Mutations at the interface between a nanobody and an ABM domain-containing protein

The surface that the binder covers combines a helical face, a short loop and the strand that follows it. It belongs to an ABM domain-containing protein from Dermatophilaceae, and the binder is a nanobody of 121 residues. All structures and binding effects described here are computed by a model, not measured.

Target sequence: MTSFYAEFTAAAGREDDCARLVADYTQATRAEEGCVVFEPYVERDRPRRYFIYEVYEDDQAFADHVASPHGVQFNEQLGDVIEEDASRLKFLDRPPLND

Starting nanobody: QVQLVESGGGLVQPGGSLRLSCAASGIDVIIIYAGWYRQAPGKQRELVARSIKGRTPDYADSVKGRFTISRDNDKSTVYLQMNSLKPEDTAVYYCNIVVLPRETGYLYNSWGQGTQVTVSS

Structure prediction before any mutation:
Amino acid sequence: MTSFYAEFTAAAGREDDCARLVADYTQATRAEEGCVVFEPYVERDRPRRYFIYEVYEDDQAFADHVASPHGVQFNEQLGDVIEEDASRLKFLDRPPLND
Amino acid sequence: QVQLVESGGGLVQPGGSLRLSCAASGIDVIIIYAGWYRQAPGKQRELVARSIKGRTPDYADSVKGRFTISRDNDKSTVYLQMNSLKPEDTAVYYCNIVVLPRETGYLYNSWGQGTQVTVSS
Repeated sequence: MTSFYAEFTAAAGREDDCARLVADYTQATRAEEGCVVFEPYVERDRPRRYFIYEVYEDDQAFADHVASPHGVQFNEQLGDVIEEDASRLKFLDRPPLND
Repeated sequence: QVQLVESGGGLVQPGGSLRLSCAASGIDVIIIYAGWYRQAPGKQRELVARSIKGRTPDYADSVKGRFTISRDNDKSTVYLQMNSLKPEDTAVYYCNIVVLPRETGYLYNSWGQGTQVTVSS
């Protein structure tokens, strides 16, 4: 399992454009065979700040996701509608759990 | 942001060879996707070759067997070896790479500025 969250901030005045990009990206990403989880959120008190929790079957599924036509397009277009230059990915490990 | 330096274009006779390069200079990155595209005057940009991390490269039918995409991860550089060039290969060639710098985690999609390849007798 390859797990991470992605974060970025919609630019002021571009909120609807960013939301549309994320919505289309969510639909396409969830259709990938290797996508286990793709769950976008915005912060309650800062609704321009995105947090997307993502899980892929393995590192290859992650590479395939990034390299997909929808992945390449999203990451190209995202830079035009966010405050940052790109999304920031924070990779995660699962802590030991008794379950 | 990641800046790309493209080189290797020029004028060549039919049957000749050129090697294009595209370097993400000065940055230690993981190249997840690399694509070479071309655009001839009056035409749409088309994918010529792509390299996906962990996968065998793909090629447009028109260049299969003549062009080879490769990468040098130590130099963060992607190459397109173009052999047996034909007049129909004349175009501006662009590299597009999606990279993940190990230290920052930003997932950049970057395009080169383009390099002219001209194949004429």

Residues are numbered sequentially along each chain, without an antibody numbering scheme. In the starting complex, the binder's CDR1 and CDR2 loops meet the target's helical face, which runs from Q60 to E76. CDR3 reaches both that face and the target's loop and strand, from A86 to F91. Mutations are always in the binder, and each candidate is compared with its parent, the best design up to that point.

For Y33N, in CDR1, the predicted change in binding is a large decrease. The parent's tyrosine rests against the target's A67 and V72, whereas the candidate cannot be placed reliably on the target. Asparagine is short and polar, and probably makes a poor cover for these nonpolar side chains. The starting design remains the parent.

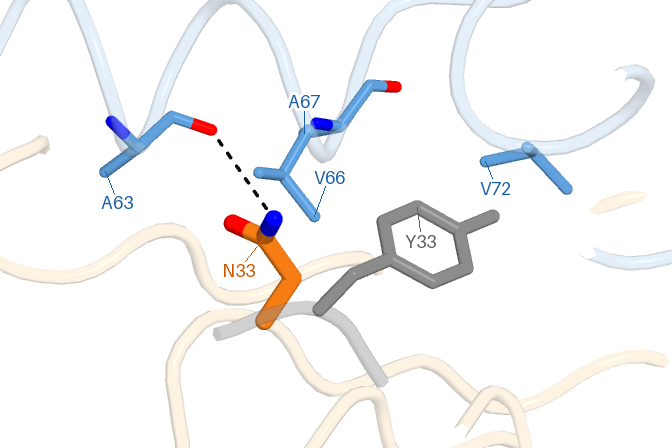
Y33N is shown near the target's A63, V66, A67 and V72, with the old side chain in gray, the new one in orange and target residues in blue. Here and below, any dashes link polar atoms that lie close in one sampled model; the discussion ignores those that don't recur across predictions.

When G54N in CDR2 and G105P in CDR3 enter the binder, predicted affinity falls steeply. The binder's G54 only grazes the target's Q60, but G105 forms a backbone hydrogen bond with the target's L89. Proline lacks an amide hydrogen and restricts the backbone, so it may disrupt this pairing, although the two mutations are not separated here. No dependable pose emerges, and both are dropped.

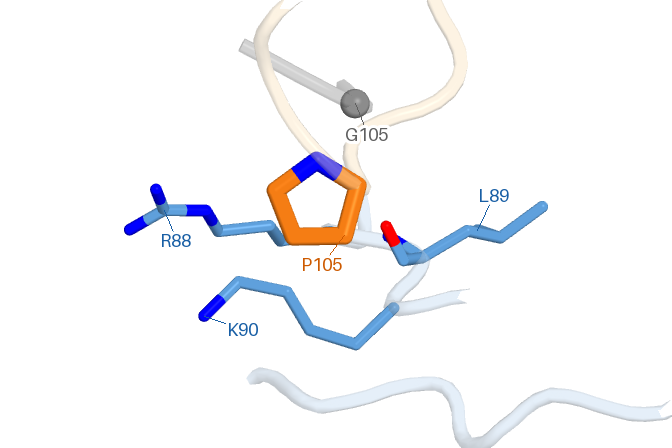
G105P is shown beside the target's R88, L89 and K90, with the candidate laid onto the parent's pose.

If Y33I and the CDR3 mutation L107I are made, the parent is expected to remain by far the better binder. The binder's I33 still touches the target's A67 but no longer V72. Its L107 lies against the target's V66, N75 and L89 and pairs with the backbone of S87, whereas I107 keeps only the L89 contact. Hydrogen bonds to the target's D85 and R88 also disappear. Both replacements are hydrophobic, which suggests that shape and reach matter at one or both sites. Neither is kept.

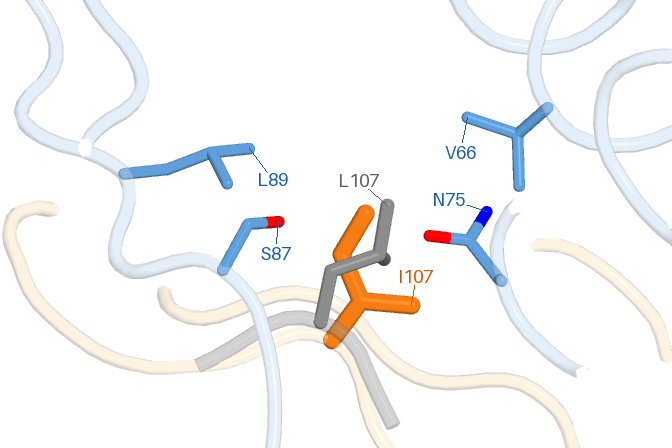
L107I is shown with the target's V66, N75, S87 and L89.

Modelled binding for the candidate with K53L in CDR2 and V98Q in CDR3 seems stronger than for the parent. The binder's residue 53 bonds to the target's Q60 through its backbone, and the bond survives the change. Where V98 simply touches the target's V66, Q98 also reaches V72 and forms hydrogen bonds with N75 and the backbone of V66. Meanwhile, the binder's N109 loses its bond to the target's V72 backbone. The longer, polar glutamine plausibly contributes to the gain, but is not tested alone. This candidate becomes the parent.

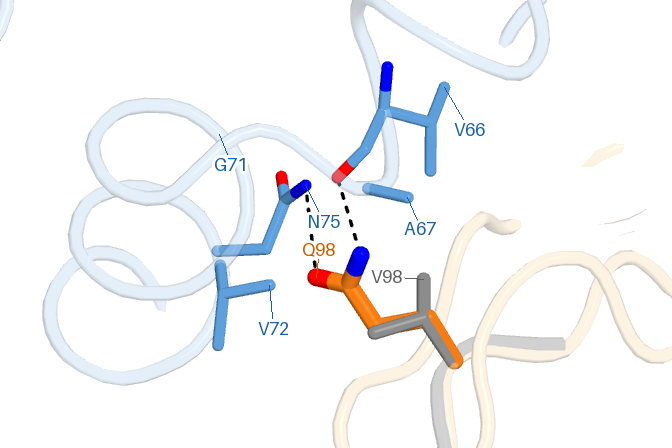
V98Q is shown among the target's V66, A67, G71, V72 and N75.

The computed effect of Y106L with Y108E, both in CDR3, is a severe loss of binding. In the parent, both tyrosines lie against the target's A86, and Y106 also meets R88. The candidate has no convincing pose. Removing both rings may leave the target's loop poorly covered, and the glutamate may be repelled by the target's nearby D85. The parent is retained.

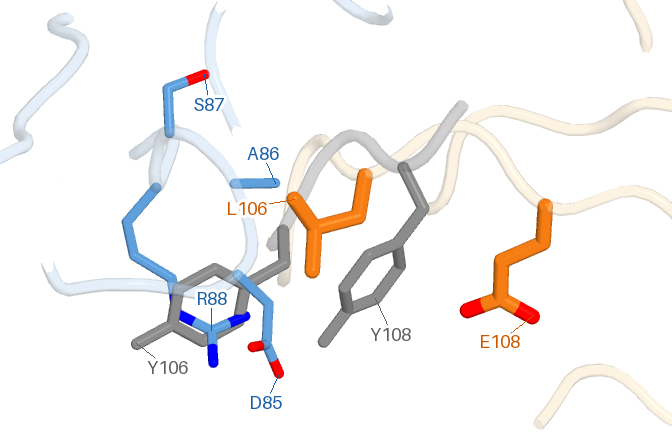
Y106L and Y108E are shown beside the target's D85, A86, S87 and R88.

With L53S and L107S in the binder, predicted affinity drops sharply. No reliable complex is found. Serine could in principle keep the backbone bonds made at both positions, but it is too small to span the target's V66, N75 and L89 as the binder's L107 does. Position 107 is therefore the likelier source of the loss, and the pair is discarded.

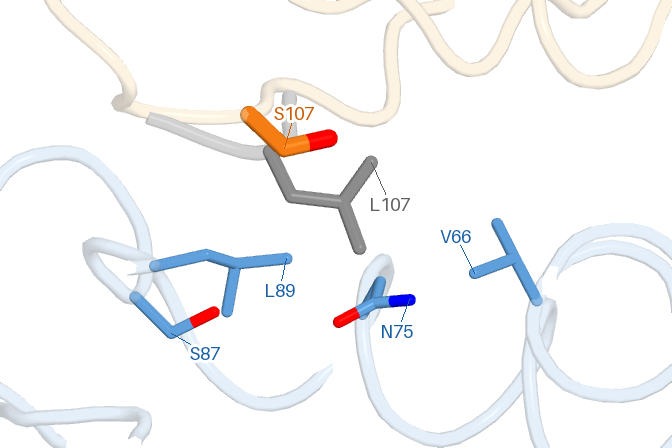
L107S is shown with the target's V66, N75, S87 and L89, with the candidate laid onto the parent's pose.

Should G54Y and Y106L go ahead, the parent is predicted to stay the stronger binder. The binder's new Y54 settles against the target's D59, Q60 and A63, and L106 preserves the contacts with A86 and R88, though L107 loses touch with the target's N75. Added contact evidently does not guarantee improvement, and the cost cannot be assigned to either mutation. Since Y106L permits a pose here, Y108E probably contributed to the earlier, larger loss. The parent is unchanged.

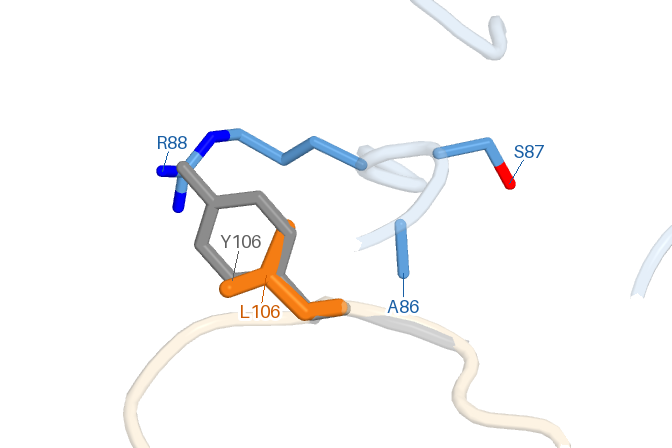
Y106L is shown against the target's A86, S87 and R88.

Binding strength for the I32Y candidate, mutated in CDR1, is predicted to exceed that of the parent. Isoleucine and tyrosine touch the same target residues, F62, A63 and V66, so no new partner accounts for the gain. The broad aromatic ring may simply cover this hydrophobic patch more fully. As the only mutation, I32Y earns the credit and is carried forward.

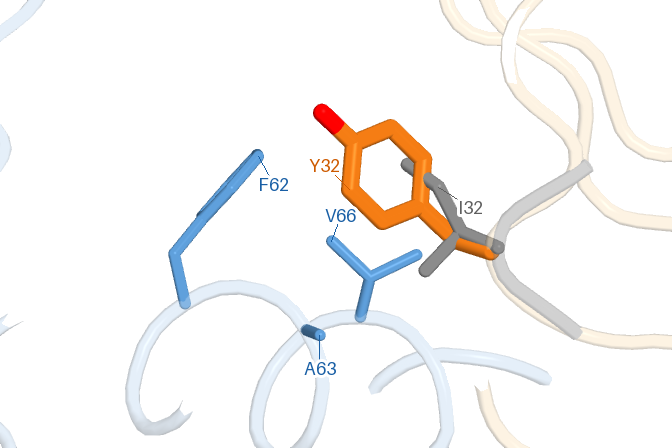
I32Y is shown against the target's F62, A63 and V66.

For L53I with Y106N, the modelled change in binding is a large decrease. The binder's I53 maintains the backbone bond to the target's Q60, but N106 only brushes the stretch from D85 to R88, where tyrosine lay firmly on A86 and R88. The binder's framework residue W111 also loses its hydrogen bond to the target's E76. Reduced bulk at position 106 is the more apparent explanation, and neither mutation is adopted.

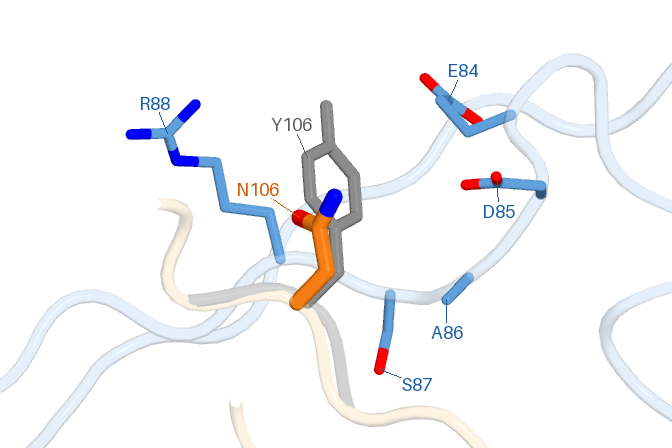
Y106N is shown beside the target's E84, D85, A86, S87 and R88.

When Y32K is introduced, expected affinity falls a long way. The candidate yields no trustworthy pose. Lysine brings a charge to the patch formed by the target's F62, A63 and V66, and the acceptance of isoleucine and tyrosine there suggests a need for a largely nonpolar side chain. The binder keeps Y32.

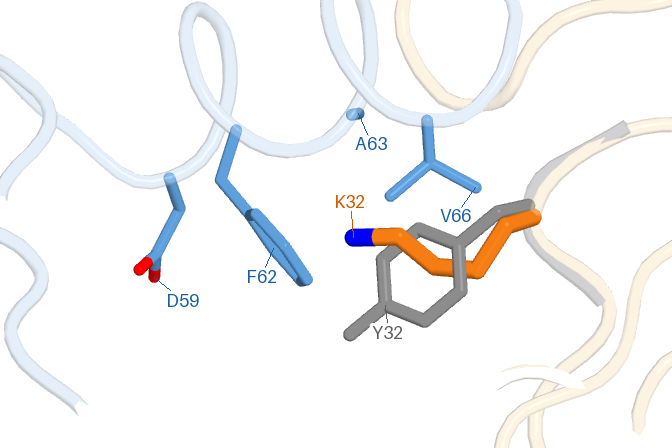
Y32K is shown near the target's D59, F62, A63 and V66, with the candidate laid onto the parent's pose.

If Y108I is made, the parent is predicted to be much the better binder. The parent's Y108 lies against the target's D85 and A86, and with isoleucine the complex is no longer modelled with confidence. Hydrophobicity alone thus appears insufficient. The flat ring may fit the target's loop better or help to shape CDR3, and it is retained.

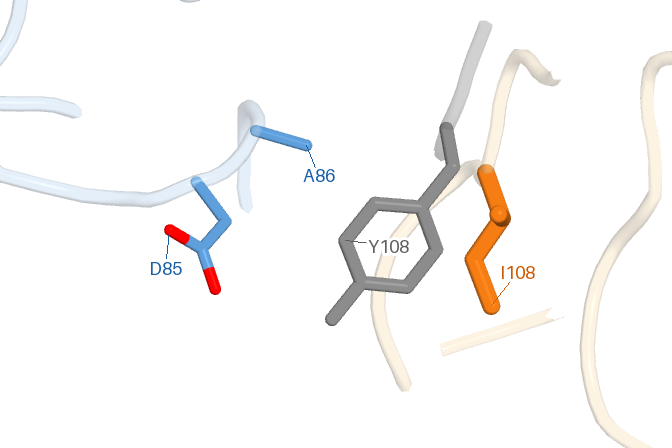
Y108I is shown beside the target's D85 and A86.

Computed binding for the candidate with L53K and the CDR3 mutation P101A appears stronger than for the parent. The binder's restored K53 makes the same backbone bond to the target's Q60, and neither proline nor alanine at 101 has a persistent target contact. The binder's Q98 and Y108 even lose contact with the target's V72 and D85, respectively. The contacts do not explain the gain, though removing proline could relax CDR3. Both mutations pass into the new parent.

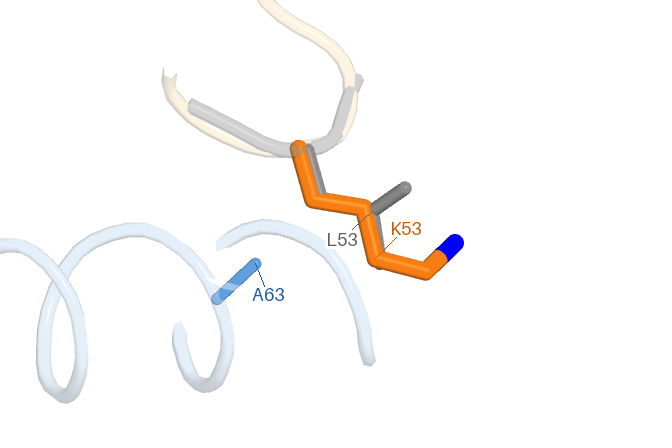
L53K is shown near the target's A63.

The predicted result of R55H in CDR2 with N96S in CDR3 is weaker binding. The binder's R55 rests on the target's Q60 and forms a salt bridge with D64, whereas the shorter, mostly neutral histidine offers only a hydrogen bond to D64. S96 gives up a marginal contact with the target's V72, and packing against N75 and E76 is reduced elsewhere. The lost charge pair is a reasonable, though unisolated, cause. The parent stands.

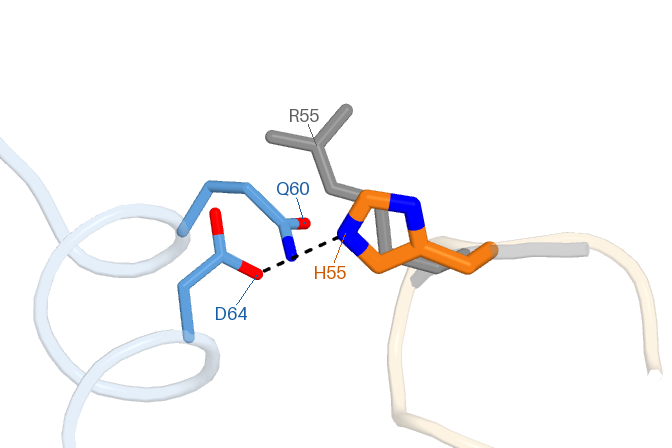
R55H is shown with the target's Q60 and D64.

Once T104R and N109K are placed in CDR3, modelled affinity declines steeply. The binder's R104 keeps the backbone bond to the target's R88, and K109 adds a contact with V72 and a salt bridge with E76. However, the binder's Q98 and W111 no longer lie against the target's N75 and E76, respectively. Lysine may crowd these neighbours, or the new arginine may be repelled by the target's R88. Both mutations are set aside.

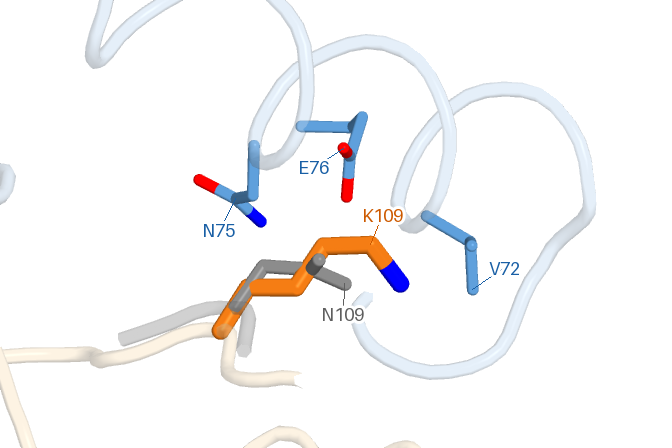
N109K is shown with the target's V72, N75 and E76.

If L107G and Y108N go ahead, the parent is expected to bind far more strongly than the candidate. The binder's G107 loses all of the leucine's packing and pairs with the backbone of the target's L89 instead of S87, while N108 scarcely reaches S87. The whole pose shifts, and the binder's Y32 and Y33 slip off the target's V66 and V72, respectively. The two large CDR3 side chains probably help hold the loop in register, and both stay.

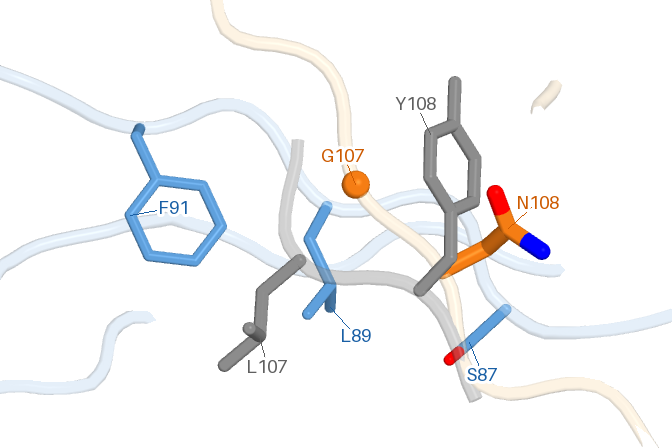
L107G and Y108N are shown with the target's S87, L89 and F91, with the parent laid onto the new pose.

Predicted binding strength for the candidate with G54N and Q98I seems about level with the parent's. The binder's N54 gains a hydrogen bond to the target's Q60. I98 trades the bond to the target's V66 backbone and the N75 contact for packing on V72, while still touching V66, and the binder's N109 recovers its bond to the target's V72 backbone. These changes may offset one another, so glutamine is not clearly essential at 98. The tolerance of G54N here also points to G105P in the earlier pairing. The parent is kept.

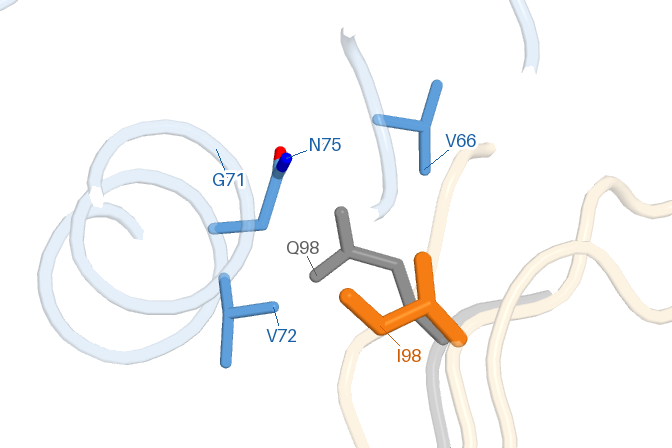
Q98I is shown among the target's V66, G71, V72 and N75.

The best design overall carries I32Y, V98Q and P101A, with position 53 returned to lysine. It has a confidently modelled interface and is predicted to bind far better than the starting nanobody.

Final nanobody: QVQLVESGGGLVQPGGSLRLSCAASGIDVIIYYAGWYRQAPGKQRELVARSIKGRTPDYADSVKGRFTISRDNDKSTVYLQMNSLKPEDTAVYYCNIQVLARETGYLYNSWGQGTQVTVSS

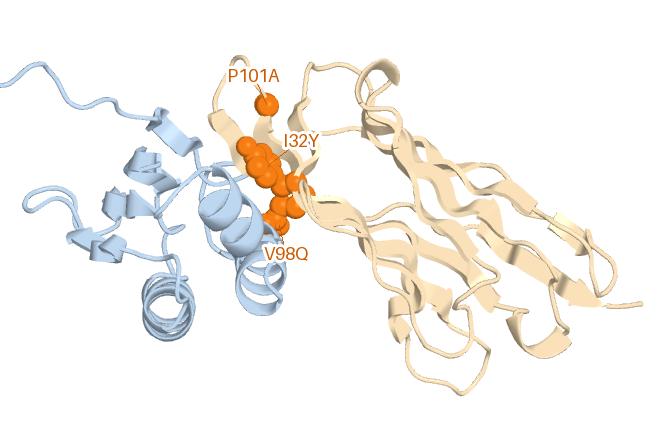
The whole final complex is shown with the target in pale blue, the binder in pale orange and the side chains that differ from the start as orange spheres.

On the target's helical face, the predictions favor aromatic cover, with the binder's Y32 over F62, A63 and V66 and its Y33 over A67 and V72. They also favor keeping the binder's R55 opposite the target's D64. The binder's position 98, beside the target's V66, accommodates glutamine or, in the one pairing tried, isoleucine. Position 53 bonds through its backbone and accepts lysine or leucine.

Along the target's loop and strand, the predictions favor a CDR3 that pairs backbone to backbone with S87 and L89. In the binder, this goes with glycine at 105, tyrosines at 106 and 108 over the target's A86, and leucine at 107 bridging the target's V66, N75 and L89. The changes to avoid are a charge at 32, smaller or beta-branched residues at 33, 107 and 108, and probably proline at 105 or a small polar residue at 106. Candidates that add a salt bridge or a ring at the margins fare worse when established packing is lost, so the predictions favor preserving that packing first.